# Fitting a minibinder to a Streptomyces I36 protein

How does a binder grip a surface with little grease to offer? On this peptidase inhibitor family I36 protein, from an unclassified Streptomyces, the site consists largely of loops and strands rich in glycine and polar residues. A binder must repay the cost of displacing water from them, through close packing or well-placed hydrogen bonds.

Target sequence: MSKARKVLGGAAAVLSATALATVMGMATATAADRDGVCNAGVSGQARTGEFCLYYNSNQAGSLFDSRYEDGNIKNLAGYTFLTKGLAGYGQYVKNNAASAWNRNVTKSVYVYYNSNFMGASDYVGTLQKKQLVNTYNQNASYLWTQ

Starting binder, 65 residues: NEEEKKKFRAFYRQAEKENEELEKTSGGDPKKRKEFEDDVKKRFVELFPDDDPNFEIVSNAELLQ

Computed backbone of the complex, before any changes:
Amino acid sequence: MSKARKVLGGAAAVLSATALATVMGMATATAADRDGVCNAGVSGQARTGEFCLYYNSNQAGSLFDSRYEDGNIKNLAGYTFLTKGLAGYGQYVKNNAASAWNRNVTKSVYVYYNSNFMGASDYVGTLQKKQLVNTYNQNASYLWTQ
Amino acid sequence: NEEEKKKFRAFYRQAEKENEELEKTSGGDPKKRKEFEDDVKKRFVELFPDDDPNFEIVSNAELLQ
């Protein structure tokens, strides 16, 4: 029995029939990382820090946080700024972010003007805080790179 | 374990400090930025080889380039 996925299988998971997200916990392994806080990396989980988009310049206002493990975002439509009580909270992220912070220590990010990684871009390097100049309030996708 | 977590946090704090110094002193020089990023990645991989799920095992040929 594999330690990592077992829970899904078996009568011992009976209760689970109820609210399981299941195993989804396994599939998402997302814990609280989309919580509107720009987290540093966490040892032992092979995570190396989050990339964060901010409503205002200078890493101010509400933010949208994402991990390398969450993958590239081909279209920022449908995502919202997540930090409660700060400017921009609950507004859509697409075409509405002014600055970024990449807290990832091994990966960089390109933020793009258009969906699908097209158009003008801003490079946000490892550990870099950046004003989004080329994509200021016109940011529709981003992709992780090395 | 808690000792590795402390080492990880210390690495992170130092690396963010180094980035702040780079931003103050480099004038935005893309070459200095690249050198910093390569160095941080190299140090991270050497100290914590098992903490990046996308860590690539570098071949001997790549190391010799």

Every structure here, like every gain, loss or tie, is a computational estimate rather than a measurement. Each trial mutates the template, the best binder so far, and is compared with it.

## Glu4→Met

What does Glu4→Met do in the binder's first helix? It is predicted to be neutral, and the template stays. Either side chain only grazes target Ser43, so there is probably little to gain or lose.

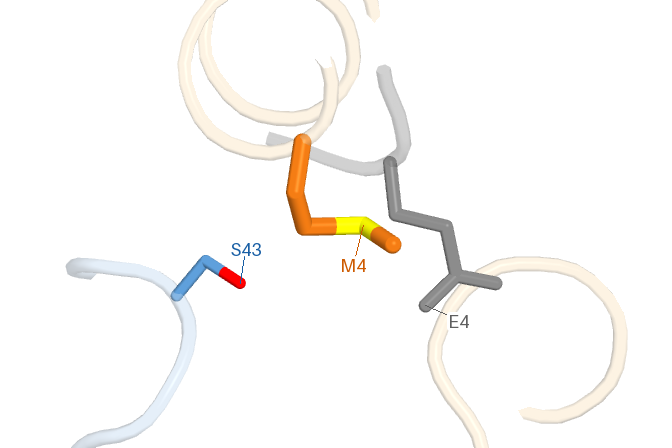
Glu4→Met beside target Ser43, with the old side chain gray, the new one orange and target residues blue. The close-ups each come from a single predicted structure, whose polar contacts are dashed; a bond that most other predictions lack is treated as absent in the text.

## Phe44→Trp

Does the second helix welcome Phe44→Trp? The mutation is predicted to be harmful. Both rings rest on target Thr48, Val105 and Thr106, but the binder shifts and its Asp51 leaves target Ser43. The larger ring may disturb the fit without reaching new partners.

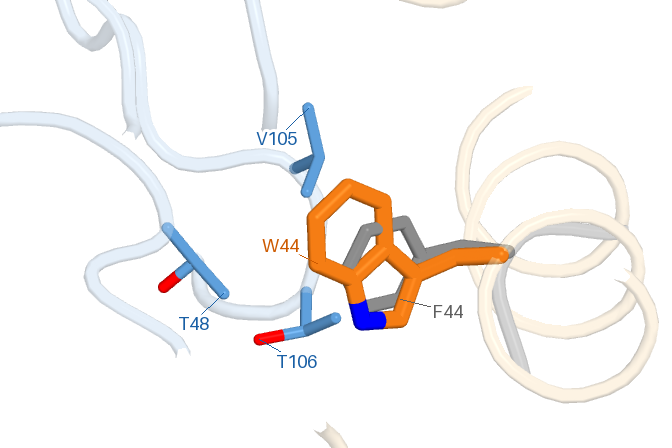
Phe44→Trp with target Thr48, Val105 and Thr106.

## Phe8→Val and Tyr12→Arg

Can the first helix take Phe8→Val and Tyr12→Arg together? The pair is predicted to be severely deleterious. In the template, Phe8 covers target Gly41, Val42 and Ser43, while Tyr12 lies on Ala40, Gly41 and Val105 and hydrogen-bonds to the Arg103 backbone. Removing both rings plausibly strips away much packing, but the variant has no reliable pose to examine.

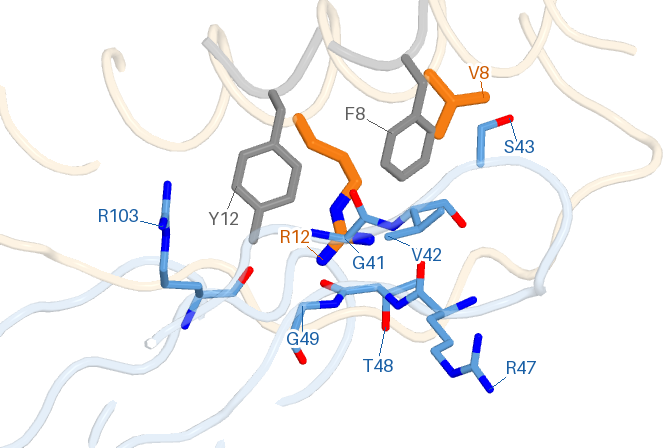
Phe8→Val and Tyr12→Arg near target Gly41, Val42, Ser43 and Arg103.

## Phe36→Ile and Asp51→Tyr

What about Phe36→Ile in the second helix, with Asp51→Tyr in the following loop? Together they are expected to reduce affinity sharply. Phe36 originally touches target Leu127, and Asp51 hydrogen-bonds to target Ser43 and the Gly44 backbone. The variant cannot be placed with confidence, so the cause stays open.

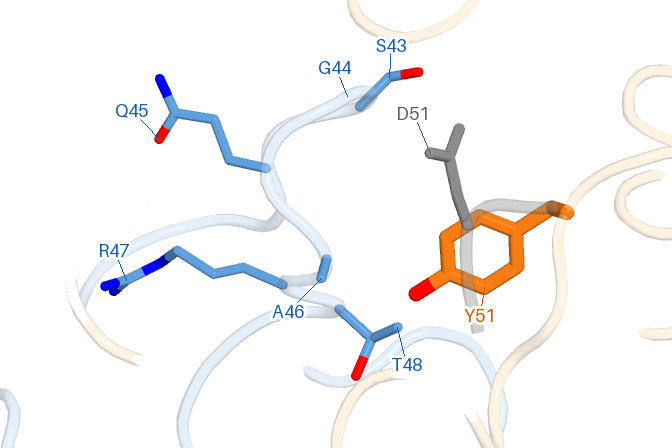
Asp51→Tyr near target Ser43, Gly44 and Gln45.

## Asn19→Met and Glu56→Ser

How does Asn19→Met in the first helix fare alongside Glu56→Ser in the loop? The variant is inferior by the score. Methionine still touches target Leu127 but cannot make asparagine's hydrogen bond to its backbone, and Ser56 gives up a faint contact with target Gln146. The lost bond is a likely contributor, though the pairing obscures this.

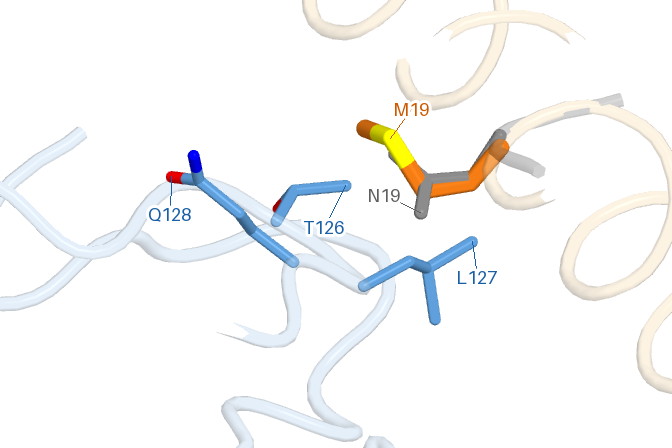
Asn19→Met with target Thr126, Leu127 and Gln128.

## Tyr12→Met

What happens with Tyr12→Met alone? It is predicted to be harmless, with no gain, so the template stands. Methionine keeps the contact with target Val105 while losing Ala40, Gly41 and the bond to the Arg103 backbone. Nonpolar cover of Val105 may be enough here.

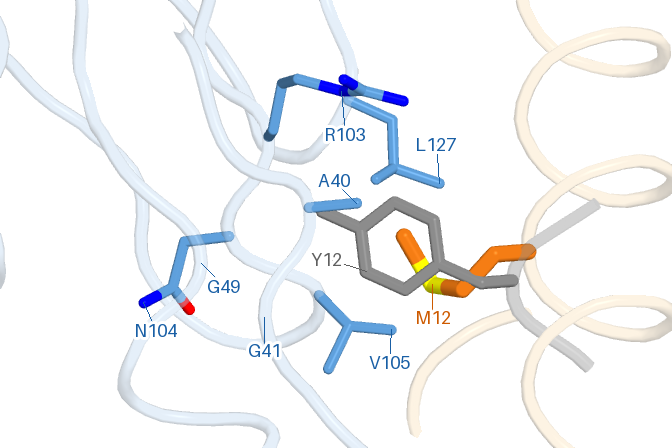
Tyr12→Met with target Ala40, Gly41, Arg103 and Val105.

## Arg33→Ser

How does the second helix respond to Arg33→Ser? Binding is predicted to diminish greatly. Arginine hydrogen-bonds to the backbone of target Thr126 and lies against Gln128, whereas serine barely reaches Gln128. Binder Glu23 also loses its bond to Gln128, suggesting that the long side chain steadies this whole patch.

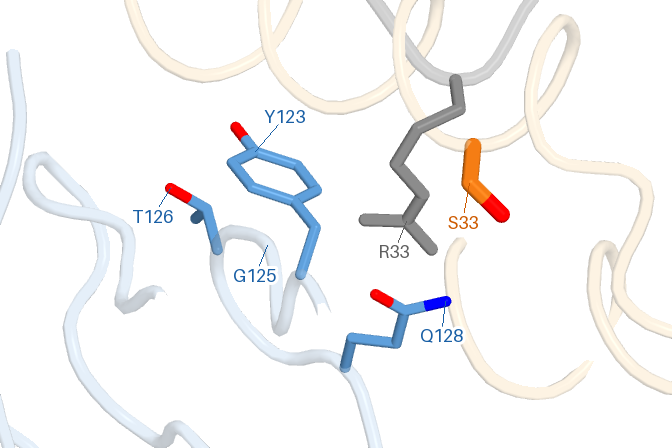
Arg33→Ser with target Tyr123, Thr126 and Gln128.

## Ser59→Gly

Does Ser59→Gly, in the third helix, matter? It is predicted to be beneficial, and Gly59 enters the template. Neither residue touches the target steadily, and the shifted binder loses its contacts from Phe36 to target Leu127 and from Asp51 to target Ser43. Glycine's flexibility might help the nearby loop settle, but the contacts do not explain the gain.

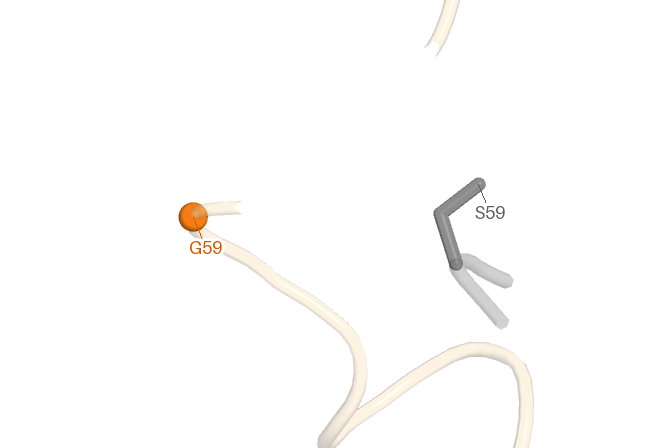
Ser59→Gly, with no target residue close enough to draw.

## Asn19→Tyr

Is there room for a ring, as in Asn19→Tyr? The mutation is expected to reduce affinity. Tyrosine lies across target Leu127 and Gln128 but forfeits the hydrogen bond to the Leu127 backbone, and binder Glu23 and Glu37 lose bonds nearby. Broader packing seems a poor trade for these polar links.

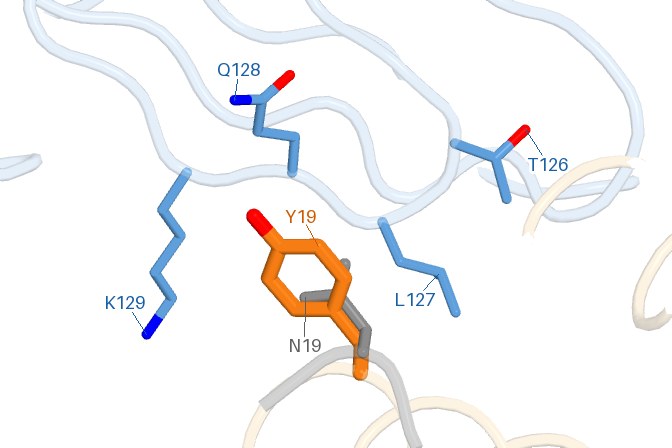
Asn19→Tyr with target Thr126, Leu127 and Gln128.

## Glu37→Lys and Leu64→Lys

What follows from Glu37→Lys in the second helix and Leu64→Lys in the third? The combination is predicted to be very harmful. Glu37 hydrogen-bonds to target Ser108, Tyr123 and the Thr126 backbone; lysine, unable to accept such bonds, touches Gln146 instead. Position 64 loses only a brush with target Asn72, making the charge reversal the likelier cause, although it is not tested alone.

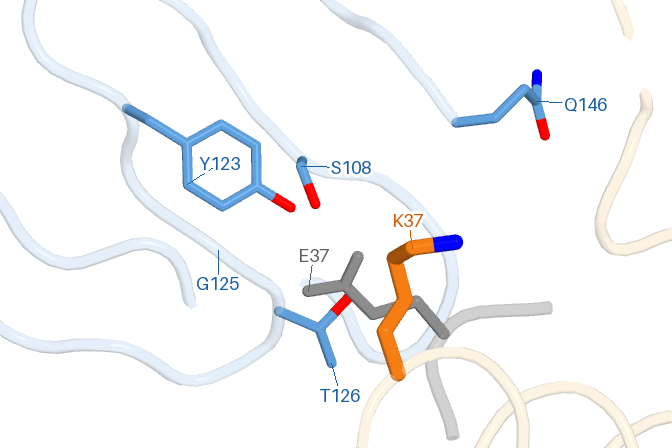
Glu37→Lys with target Ser108, Tyr123, Thr126 and Gln146.

## Arg33→Leu and Glu62→Arg

How do Arg33→Leu and, in the third helix, Glu62→Arg perform? They are far inferior by the score. Leucine, like serine, cannot bond to the backbone of target Thr126 and scarcely meets Gln128, while position 62 stays clear of the target. The pattern suggests that position 33 needs both reach and a hydrogen-bond donor.

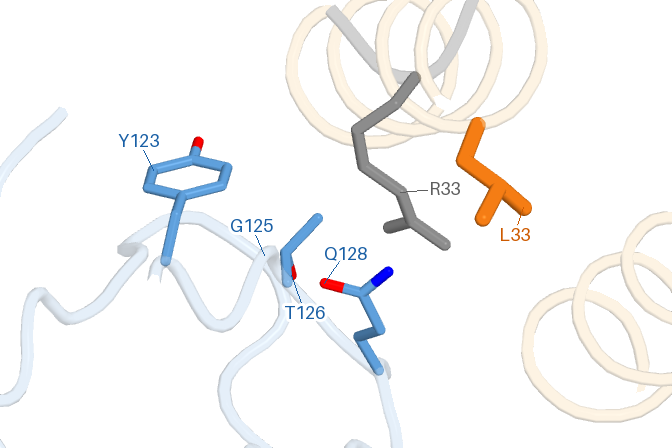
Arg33→Leu with target Tyr123, Thr126 and Gln128.

## Ala15→Val and Asp51→Phe

Do Ala15→Val in the first helix and Asp51→Phe in the loop pay off? They are predicted to diminish binding. Valine presses closer to target Leu127, and phenylalanine covers target Gly44 and Gln45. However, the binder moves, separating its Phe11, Glu23 and Phe44 from target Val105, Gln128 and Thr48, respectively. Local gains may be costing fit elsewhere.

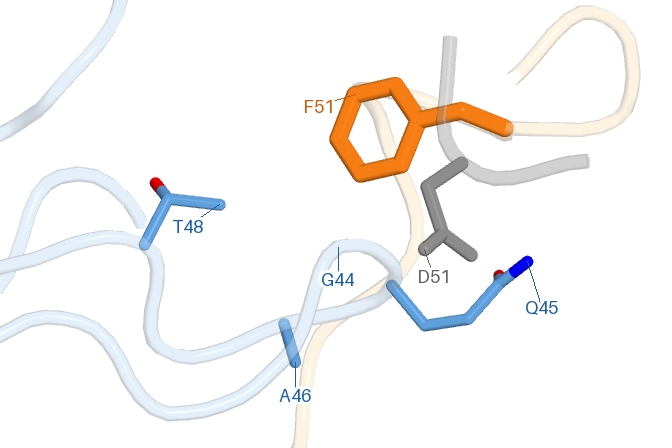
Asp51→Phe with target Gly44, Gln45 and Thr48.

## Glu4→Asn and Ile57→Tyr

What comes of Glu4→Asn combined with Ile57→Tyr in the loop? The pair is predicted to boost binding, and both join the template. Asn4 makes no lasting contact, while position 57 moves from target Tyr68 to Glu69. Binder Phe8 and Phe44 now reach target Gly44, and Tyr12 bonds to the Gly41 backbone. Closer seating on this glycine-rich loop may be the benefit, but neither mutation can claim it alone.

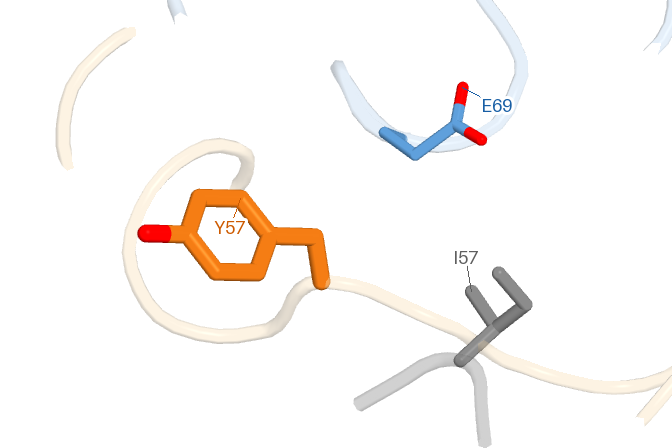
Ile57→Tyr beside target Glu69.

## Asn19→Gly

What if a side chain goes altogether, as in Asn19→Gly? The change is predicted to be strongly deleterious. Both the packing against target Leu127 and the bond to its backbone disappear, and glycine may also loosen the helix. Methionine and tyrosine lack that bond too, pointing to the amide as asparagine's advantage.

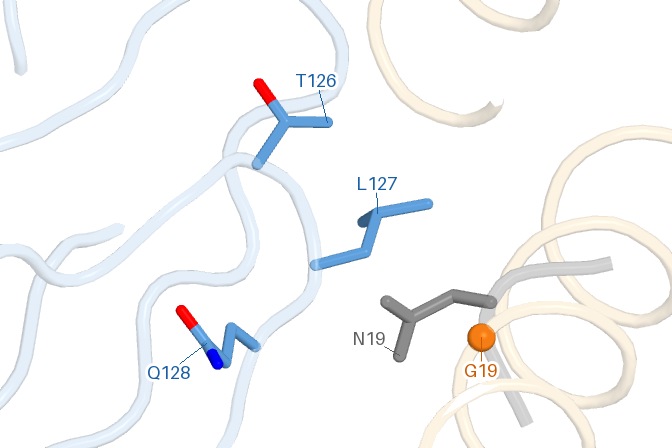
Asn19→Gly with target Thr126, Leu127 and Gln128.

## Asp51→Ile and Asn54→Asp

How does the loop take Asp51→Ile with Asn54→Asp? Affinity is expected to fall. Ile51 keeps target Gln45 but leaves Gly44. Asp54 forms a salt bridge with target Lys107, at the expense of hydrogen bonds to target Tyr68 and Gln146. An exposed ion pair competes with water and may not repay those losses.

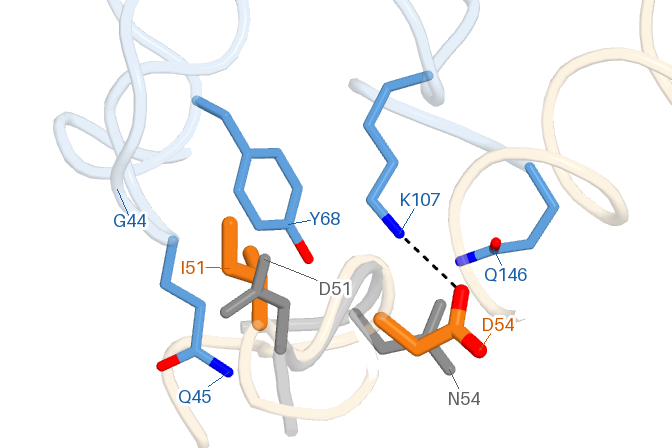
Asp51→Ile and Asn54→Asp with target Gly44, Gln45, Tyr68, Lys107 and Gln146.

## Phe8→Tyr

How much difference does the single hydroxyl of Phe8→Tyr make? It is predicted to be highly detrimental. The ring still covers target Gly41, Val42 and Ser43 but loses Gly44 and Val105, and binder Phe44 and Asp51 also leave Gly44. A snug spot may have no room for the polar group.

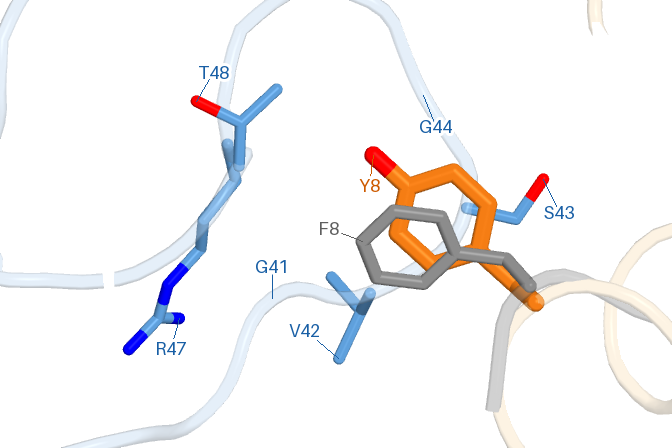
Phe8→Tyr with target Gly41, Val42, Ser43 and Gly44.

## Phe55→Met

Can the loop exchange a ring for a flexible chain through Phe55→Met? This variant is inferior by the score. Phe55 leans on target Glu69 and bonds through its backbone to Tyr68, while methionine holds neither. The rigid ring probably helps position the loop.

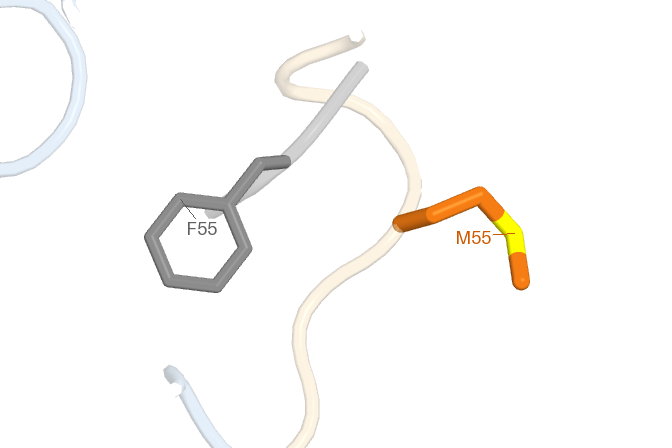
Phe55→Met, with no target residue near enough to show.

## Ala15→Leu and Leu64→Met

What is the effect of Ala15→Leu with Leu64→Met? A large drop in affinity is expected. Leucine packs against target Val105 and Leu127, which alanine only skims, but binder Phe8, Phe11 and Tyr12 each lose an interaction. With position 64 off the interface, crowding at 15 is a reasonable but unproven explanation, consistent with the valine variant.

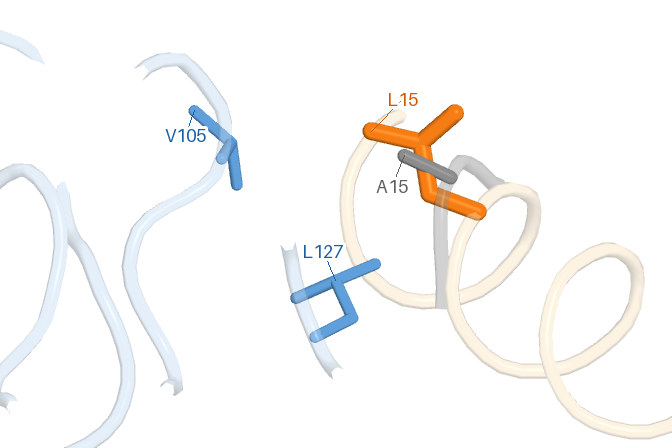
Ala15→Leu with target Val105 and Leu127.

## Glu23→Asp and Leu64→Met

And what of Glu23→Asp in the first helix, also paired with Leu64→Met? The pair is predicted to be harmful. Aspartate, one carbon shorter, loses the hydrogen bond to target Gln128. Reach probably matters, although Met64, still without a steady target contact, could contribute.

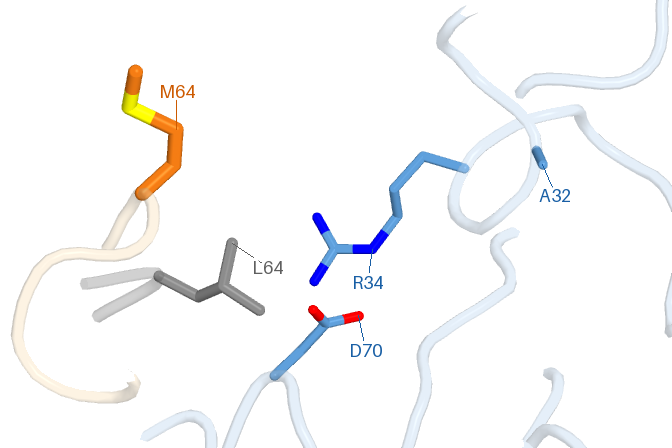
Leu64→Met near target Ala32, Arg34 and Asp70.

## What this target asks of a binder

The best design carries Glu4→Asn, Ile57→Tyr and Ser59→Gly. It is far superior to the start by the score, and its interface is modelled with confidence.

Final binder: NEENKKKFRAFYRQAEKENEELEKTSGGDPKKRKEFEDDVKKRFVELFPDDDPNFEYVGNAELLQ

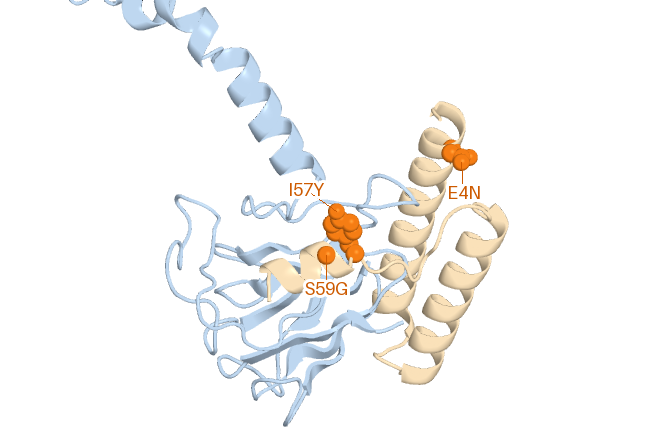
The final complex, with the target pale blue, the binder pale orange and side chains that differ from the start as orange spheres.

The predictions favor phenylalanine at binder positions 8 and 44, against the target's Gly41–Gly44 loop and the Val105–Thr106 patch. Position 12 accepts tyrosine or methionine over Val105. Along target Tyr123–Gln128, they favor polar side chains of the right length: Asn19 and Arg33 most clearly, with Glu23 and Glu37 supported by paired mutations. In the binder's loop, Phe55 is preferred against target Tyr68 and Glu69, and the best design places Tyr57 and Gly59 just beyond it.

The predictions disfavor enlarging the rings at 8 and 44 or trading hydrogen bonds to the target's backbone for nonpolar bulk. More tentatively, they argue for keeping Ala15 small and retaining Asp51 and Asn54.